Nanobody design against a Vibrio DUF3316 domain-containing protein

The nanobody covers two neighbouring features of this Vibrio DUF3316 domain-containing protein: a largely helical patch mixing leucines with polar and charged residues, and a strand running into an acidic loop. All structures and binding effects here come from evaluating computer models, and none has been measured.

Target, possibly one domain of the protein: MKKALVILTTMSLSAGAFAAVNTAEKETTIATDAYQSQQQAYDAGFKLVDQLNQLPAEKLAQELNIFDAQIATESLKVTDAEVKVEPFAPKEGQIQYRALVDVDYQYTMRGGQS

Starting nanobody: QVQLQESGGGTVQPGGSLKLSCSAAPELISSIDRMGWFRQAPGQEREFVAGINLENGGTYYADSVKGRFTISRDNAMNAVYLQMNSVKAEDTAVYYCAAGSSLLLYEGEENYDYWGQGTQVTVSS

Modelled complex:
Amino acid sequence: MKKALVILTTMSLSAGAFAAVNTAEKETTIATDAYQSQQQAYDAGFKLVDQLNQLPAEKLAQELNIFDAQIATESLKVTDAEVKVEPFAPKEGQIQYRALVDVDYQYTMRGGQS
Amino acid sequence: QVQLQESGGGTVQPGGSLKLSCSAAPELISSIDRMGWFRQAPGQEREFVAGINLENGGTYYADSVKGRFTISRDNAMNAVYLQMNSVKAEDTAVYYCAAGSSLLLYEGEENYDYWGQGTQVTVSS
């Protein structure tokens, strides 16, 4: 599965207890398409957040590239999202904008394993 | 093997209507979450026209066609359609069907992994 642009995925794993069920908190960044204005990029970023918040957990896992069988996929949820807009120039004199959506999400591990 | 196949292109008068179809091969359907239409006029870059989320049927459009074009799907036939109404000379282009594997509503062609061969639409008086 290819994702647009981008892509720097930053993963942080919170250390869980040694209990049978551990909660992990993670973050990643998803980029929007490029636009000619900052307003268009912000609008696209917030639409992307709305799309993520409406996905069923299984489809959200797909979008976040989560395929670990040790994860209780049904527990996956977005806990926070922040939209940043960055300017960039694909060619000299051509400034464009994209939104970078920093997504925080949470899940639990399936029983007995972390 | 052809994975996406367009049909329905042709010549239409300004103000008229035309319907394009795109069928996806059955083996492709499990690999895609989104289908859409792009177009390319001579000497121009390929541009997004319309897209549809195959999970929930949500549709989205380029500003230049909003209100005139409608994308839809046939759940039974693995097909999407582009109904083009009130066509203008500037709609003349080769129209491409495209598909991608993200449920997010991208308009950039780099987010579409599968492409048809294109069908010509000519708006001529």

Residues are numbered sequentially along each chain, without an antibody numbering scheme. Every mutation is in the nanobody, and each design is compared with its parent, the best design up to that point.

Design 1. In p.Glu55Leu/p.Ser101Asp/p.Tyr106Ala/p.Gly108Thr, one change falls in CDR2 and the others in CDR3. Glu55 forms a salt bridge with target Lys59, and Ser101 grazes target Gln62 and Glu63. Tyr106 hydrogen-bonds to the target's Ala31 backbone and rests against its Thr32 and Asp33, while the Gly108 backbone bonds to that same aspartate. The predicted effect is negative, and the parent stays. No reliable pose emerges. Losing the tyrosine ring or adding a carboxylate near target Glu63 could each contribute.

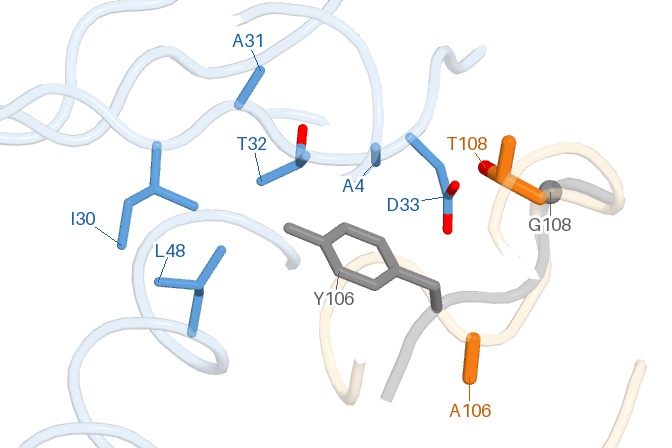
Mutations p.Tyr106Ala/p.Gly108Thr, laid onto the parent's pose near target Ala31, Thr32 and Asp33, with old side chains gray, new ones orange and target residues blue. Here and below, any dashes link polar atoms that lie close in one sampled model; the description keeps to bonds found in a majority of the models.

Design 2. On its own, p.Glu55Trp replaces the CDR2 glutamate that pairs with target Lys59. It scores far above the parent and is carried forward. Trp55 lies against target Leu55, Pro56 and Lys59. In CDR3, Leu103 and Leu104 gain contact with target Glu63, and Leu104 leaves target Gln51. Covering this largely nonpolar patch with a broad ring probably outweighs an exposed salt bridge.

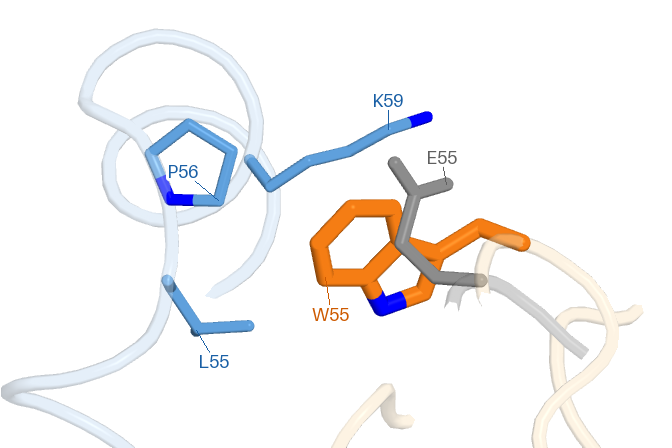
Mutation p.Glu55Trp with target Leu55, Pro56 and Lys59.

Design 3. The CDR3 mutation p.Leu103Phe enlarges a residue that touches target Leu55, Lys59 and Glu63 and bonds to Glu63 through its backbone. Predicted binding is essentially unchanged, so the parent is kept. Phe103 retains the backbone bond, but its side chain trades target Glu63 for Gln62, and nanobody Asp33 loses its hydrogen bond to that glutamine. Gains and losses may cancel.

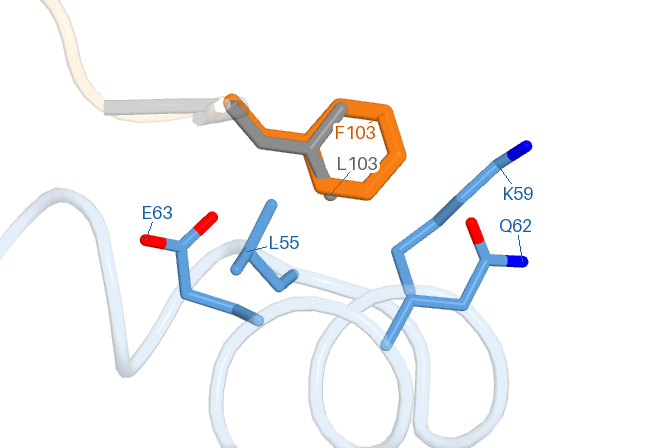
Mutation p.Leu103Phe with target Leu55, Lys59, Gln62 and Glu63.

Design 4. With p.Arg34Ala, CDR1 loses an arginine that has no lasting contact with the target. The design is predicted to bind much worse and is dropped. It cannot be placed reliably on the target. Contacts do not explain this, although the arginine might support the nanobody's own loops.

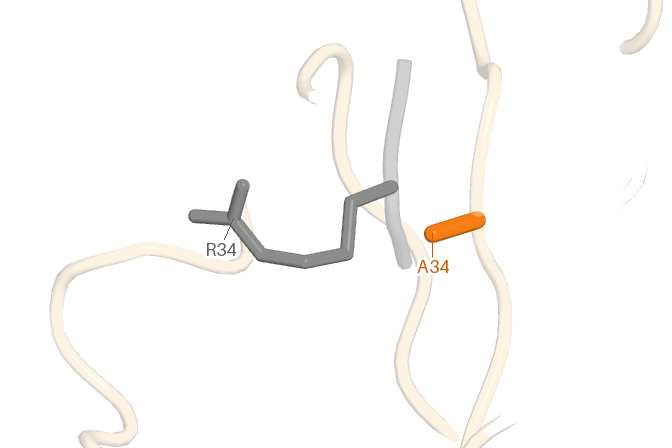
Mutation p.Arg34Ala, with no target residue close enough to draw.

Design 5. The mutation p.Gly58Asn adds a side chain at a CDR2 position that does not consistently touch the target. The predicted effect is strongly negative, and the parent remains. The binding pose becomes uncertain, for reasons the contacts do not reveal.

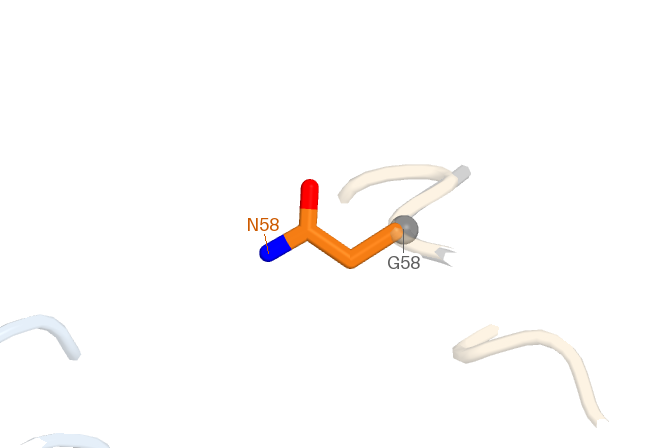
Mutation p.Gly58Asn, laid onto the parent's pose, with no target residue near enough to show.

Design 6. The set p.Gly100Ser/p.Leu103Phe/p.Tyr106Phe/p.Asn111Arg lies wholly in CDR3. Gly100 has no steady partner, Leu103 sits on the helical patch, Tyr106 bonds to the target's Ala31 backbone, and Asn111 bonds to target Asp33. Together the changes are expected to reduce affinity and are not kept. Ser100 stays clear of the target, and Phe103 behaves as in design 3. Phe106 touches target Asp33 and Leu48, Arg111 takes over the bond to Ala31, and Leu104 reaches target Ile30. The missing tyrosine hydroxyl is a plausible cost, but it is not tested alone.

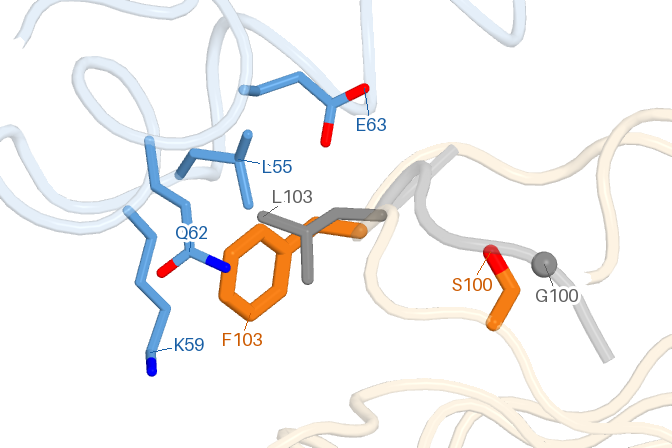
Mutations p.Leu103Phe/p.Gly100Ser with target Leu55, Lys59, Gln62 and Glu63.

Design 7. In p.Leu104Ser, a small polar residue replaces the CDR3 leucine nestled against target Leu48, Leu52 and Glu63. This scores far below the parent and is discarded. The model finds no dependable binding arrangement, which suggests that the leucine is a hydrophobic anchor that serine cannot replace.

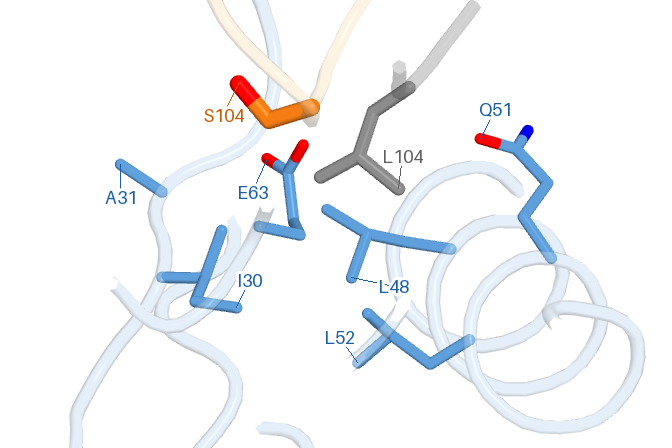
Mutation p.Leu104Ser, laid onto the parent's pose near target Leu48, Gln51, Leu52 and Glu63.

Design 8. The mutation p.Leu103Ile moves the branch point of the side chain touching target Leu55, Lys59 and Glu63. The design is predicted to bind worse, leaving the parent in place. Ile103 keeps the same partners, but neighbouring Leu104 exchanges target Leu52 for Gln51. Branching next to the backbone may nudge that anchor away from its nonpolar seat.

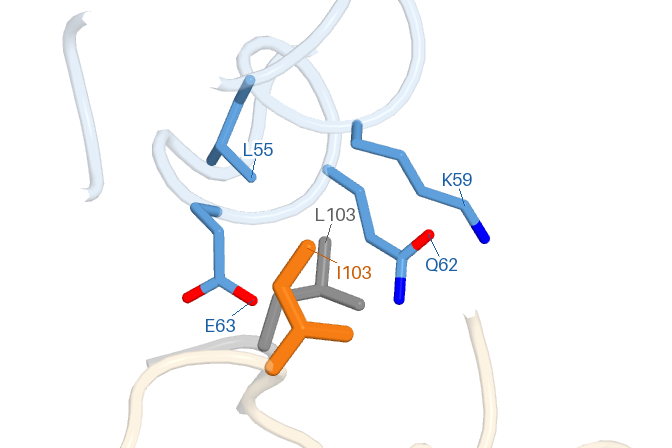
Mutation p.Leu103Ile with target Leu55, Lys59, Gln62 and Glu63.

Design 9. The combination p.Asn53Ala/p.Gly58Asn/p.Leu103Phe/p.Asn111Arg alters two CDR2 residues without steady target contacts, the leucine on the helical patch, and the asparagine bonded to target Asp33. It is expected to enhance affinity and becomes the parent, with all four mutations retained. Ala53 and Asn58 remain off the interface, and Phe103 repeats its design 3 pattern. Arg111 forms a salt bridge with target Asp33 and hydrogen-bonds to the backbone of target Ala31 and Thr32.

This charge pairing is an appealing explanation, but no design isolates it, and Arg111 also appears in design 6 without the salt bridge. Asn58, strongly unfavorable alone, is evidently tolerated in this setting.

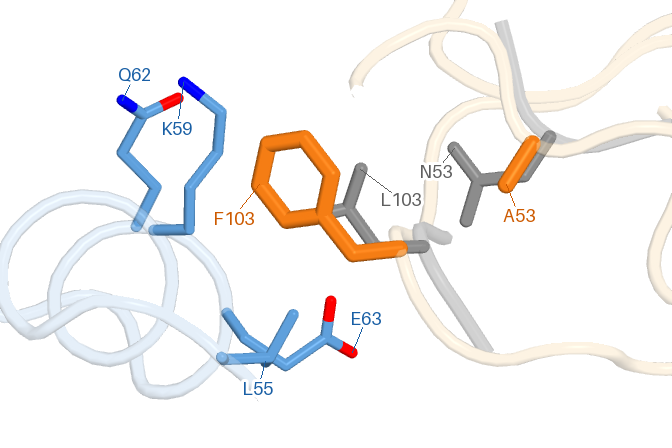
Mutations p.Leu103Phe/p.Asn53Ala with target Leu55, Lys59, Gln62 and Glu63.

Design 10. In p.Trp55Asp/p.Phe103Tyr/p.Leu105Tyr/p.Tyr106Trp, the first two changes affect rings lying against target Leu55 and Lys59. Leu105 touches target Gln51 and bonds to it through its backbone, and Tyr106 holds the target's Ala31 to Asp33 stretch. A large drop in affinity is predicted, so the parent stands. No credible pose is found. Removing the CDR2 ring while enlarging the CDR3 residues may spoil the fit in several places.

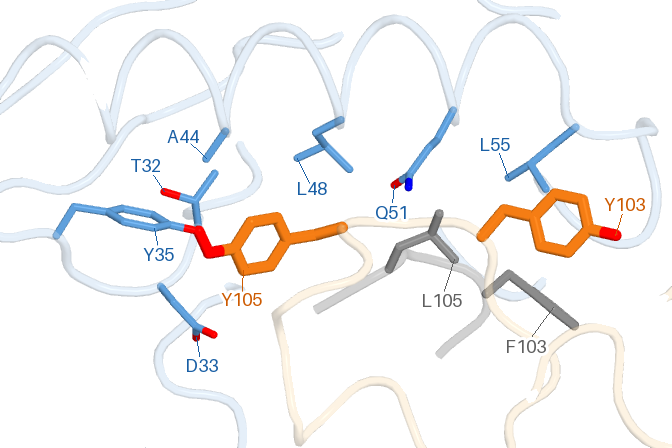
Mutations p.Phe103Tyr/p.Leu105Tyr with target residues including Leu48, Gln51 and Leu55.

Design 11. The set p.Phe103Tyr/p.Tyr106Trp/p.Gly108Leu/p.Arg111Asp changes the phenylalanine on the helical patch and three residues that all contact target Asp33. It scores far below the parent and is set aside. Its position on the target is unresolved. Asp111 would put like charges where a salt bridge was, and the bulkier residues may crowd the loop, but these effects cannot be separated.

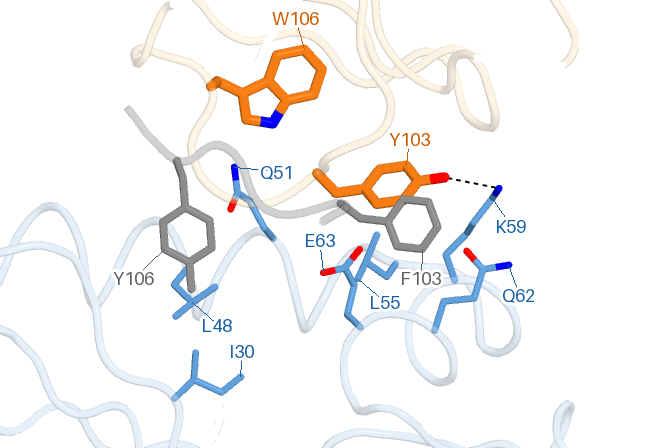
Mutations p.Phe103Tyr/p.Tyr106Trp with target residues including Ile30, Leu48, Leu55 and Lys59.

Design 12. With p.Trp55Ser/p.Ser102Asp/p.Tyr106Arg/p.Arg111Lys, the changes reach the ring over target Pro56, the serine hydrogen-bonded to target Glu63, and both side chains bonded to the target's Ala31 backbone. The predicted effect is strongly negative, and none is kept. No trustworthy complex results. Likely contributors are the loss of aromatic surface and repulsion between Asp102 and target Glu63.

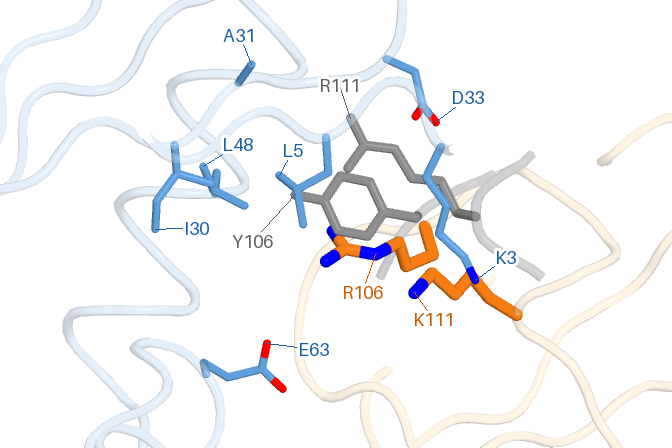
Mutations p.Tyr106Arg/p.Arg111Lys with target residues including Ile30, Ala31 and Asp33.

Design 13. The mutation p.Glu107Asp shortens a CDR3 residue whose backbone bonds to target Asp33. It is expected to reduce affinity, and the parent is retained. Asp107 keeps that bond and gains contact and a hydrogen bond with target Tyr35, but its charge now sits close to target Asp33. Tyr106 loses target Ala31 and Thr32, while Leu104 picks up target Gln51. Repulsion and the displaced tyrosine probably outweigh the new contacts.

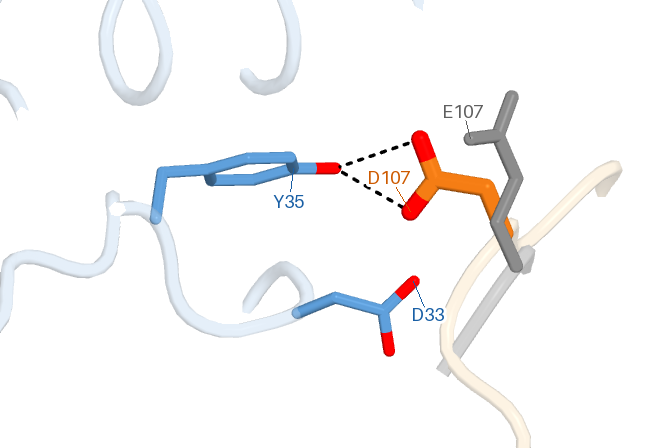
Mutation p.Glu107Asp with target Asp33 and Tyr35.

Design 14. In p.Asp33Asn/p.Ala53Asn/p.Trp55Asp/p.Arg111Asn, nanobody Asp33 and Ala53 have no steady target partners in the parent. Trp55 covers target Leu55, Pro56 and Lys59, and Arg111 pairs with target Asp33. This design is predicted to bind far worse and is not adopted. The pose shifts, Asn33 and Asn53 make no lasting contacts, Asn111 only brushes target Asp33, and Leu105 loses its packing against target Gln51. Asp55 touches and forms a salt bridge with target Lys59, which apparently cannot make up for these losses and the missing ring.

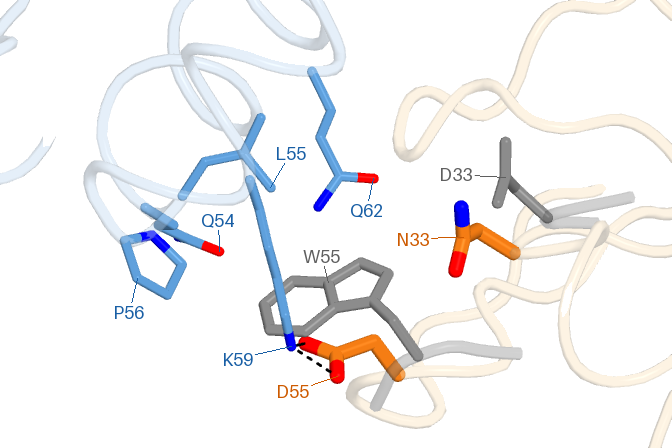
Mutations p.Trp55Asp/p.Asp33Asn with target Gln54, Leu55, Pro56, Lys59 and Gln62.

Design 15. The mutation p.Ser102His puts a ring in place of the CDR3 hydroxyl bonded to target Glu63. It scores far below the parent, which stays. His102 hardly meets the glutamate. Leu105 loses its packing against target Gln51, and Tyr106 loses target Ala31 and Thr32, while Leu104 gains target Gln51 and Arg111 reaches target Val6. The larger side chain seems to both forfeit the hydrogen bond and unsettle the loop.

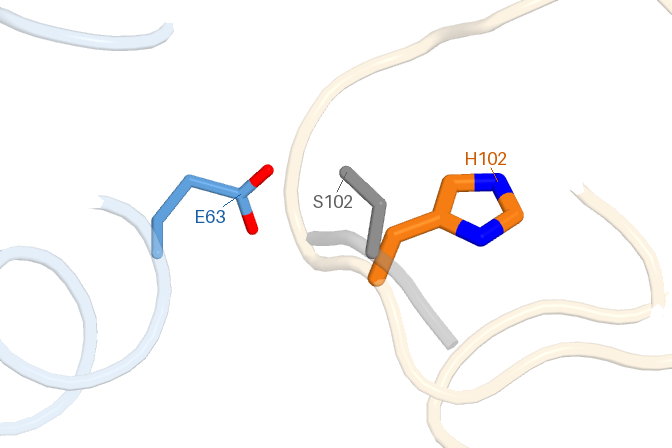
Mutation p.Ser102His with target Glu63.

Design 16. The set p.Leu105Arg/p.Tyr106Lys/p.Glu109Arg/p.Arg111Tyr makes CDR3 more positive. Leu105 lies against target Gln51, Tyr106 and Arg111 hold the target's Ala31 to Asp33 stretch, and Glu109 has no regular partner. Affinity is predicted to fall sharply, and the design is dropped. No convincing pose forms. Added positive charge probably cannot substitute for specific packing and hydrogen bonds, even beside an acidic loop.

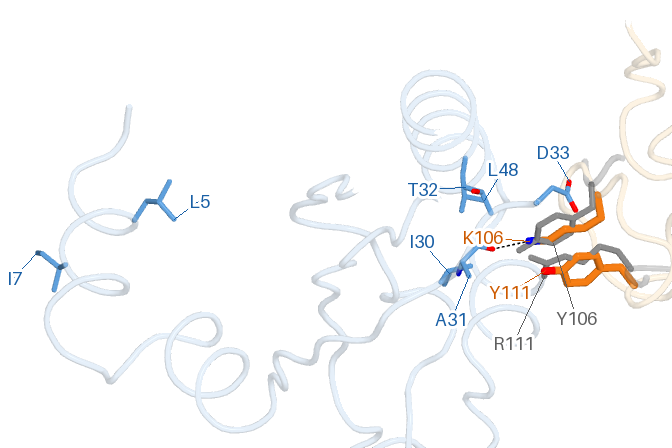
Mutations p.Tyr106Lys/p.Arg111Tyr with target residues including Ile30, Ala31, Thr32 and Asp33.

The best overall is design 9, which carries p.Asn53Ala/p.Glu55Trp/p.Gly58Asn/p.Leu103Phe/p.Asn111Arg relative to the start. It is predicted to bind far better than the starting nanobody, and its interface is modelled with confidence.

Final nanobody: QVQLQESGGGTVQPGGSLKLSCSAAPELISSIDRMGWFRQAPGQEREFVAGIALWNGNTYYADSVKGRFTISRDNAMNAVYLQMNSVKAEDTAVYYCAAGSSFLLYEGEERYDYWGQGTQVTVSS

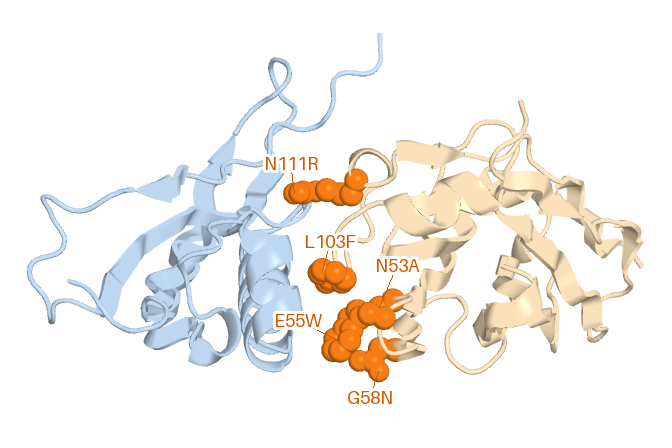
The whole final complex, with the target pale blue, the nanobody pale orange and side chains that differ from the start as orange spheres.

On the target's helical patch, the predictions favor nonpolar coverage. They prefer tryptophan at nanobody position 55, over target Leu55, Pro56 and Lys59, to an acidic partner for the lysine. They favor leucine at 104 against target Leu48 and Leu52, leucine or phenylalanine at 103, and a small hydrogen-bonding serine at 102 facing target Glu63. Nanobody Leu105 adds contact with target Gln51, though it is never varied alone.

Along target Ala31 to Asp33, the favored design uses Tyr106 and Arg111 to bond to the backbone, and meets the aspartate with Arg111 and the backbones of Glu107 and Gly108. Support for the side chains at 106, 108 and 111 comes only from combined mutations.

The predictions argue against serine at nanobody position 104, isoleucine at 103, histidine at 102 and aspartate at 107. They also advise caution away from the interface: nanobody Arg34 is best retained, and Asn58 is tolerated only alongside other changes.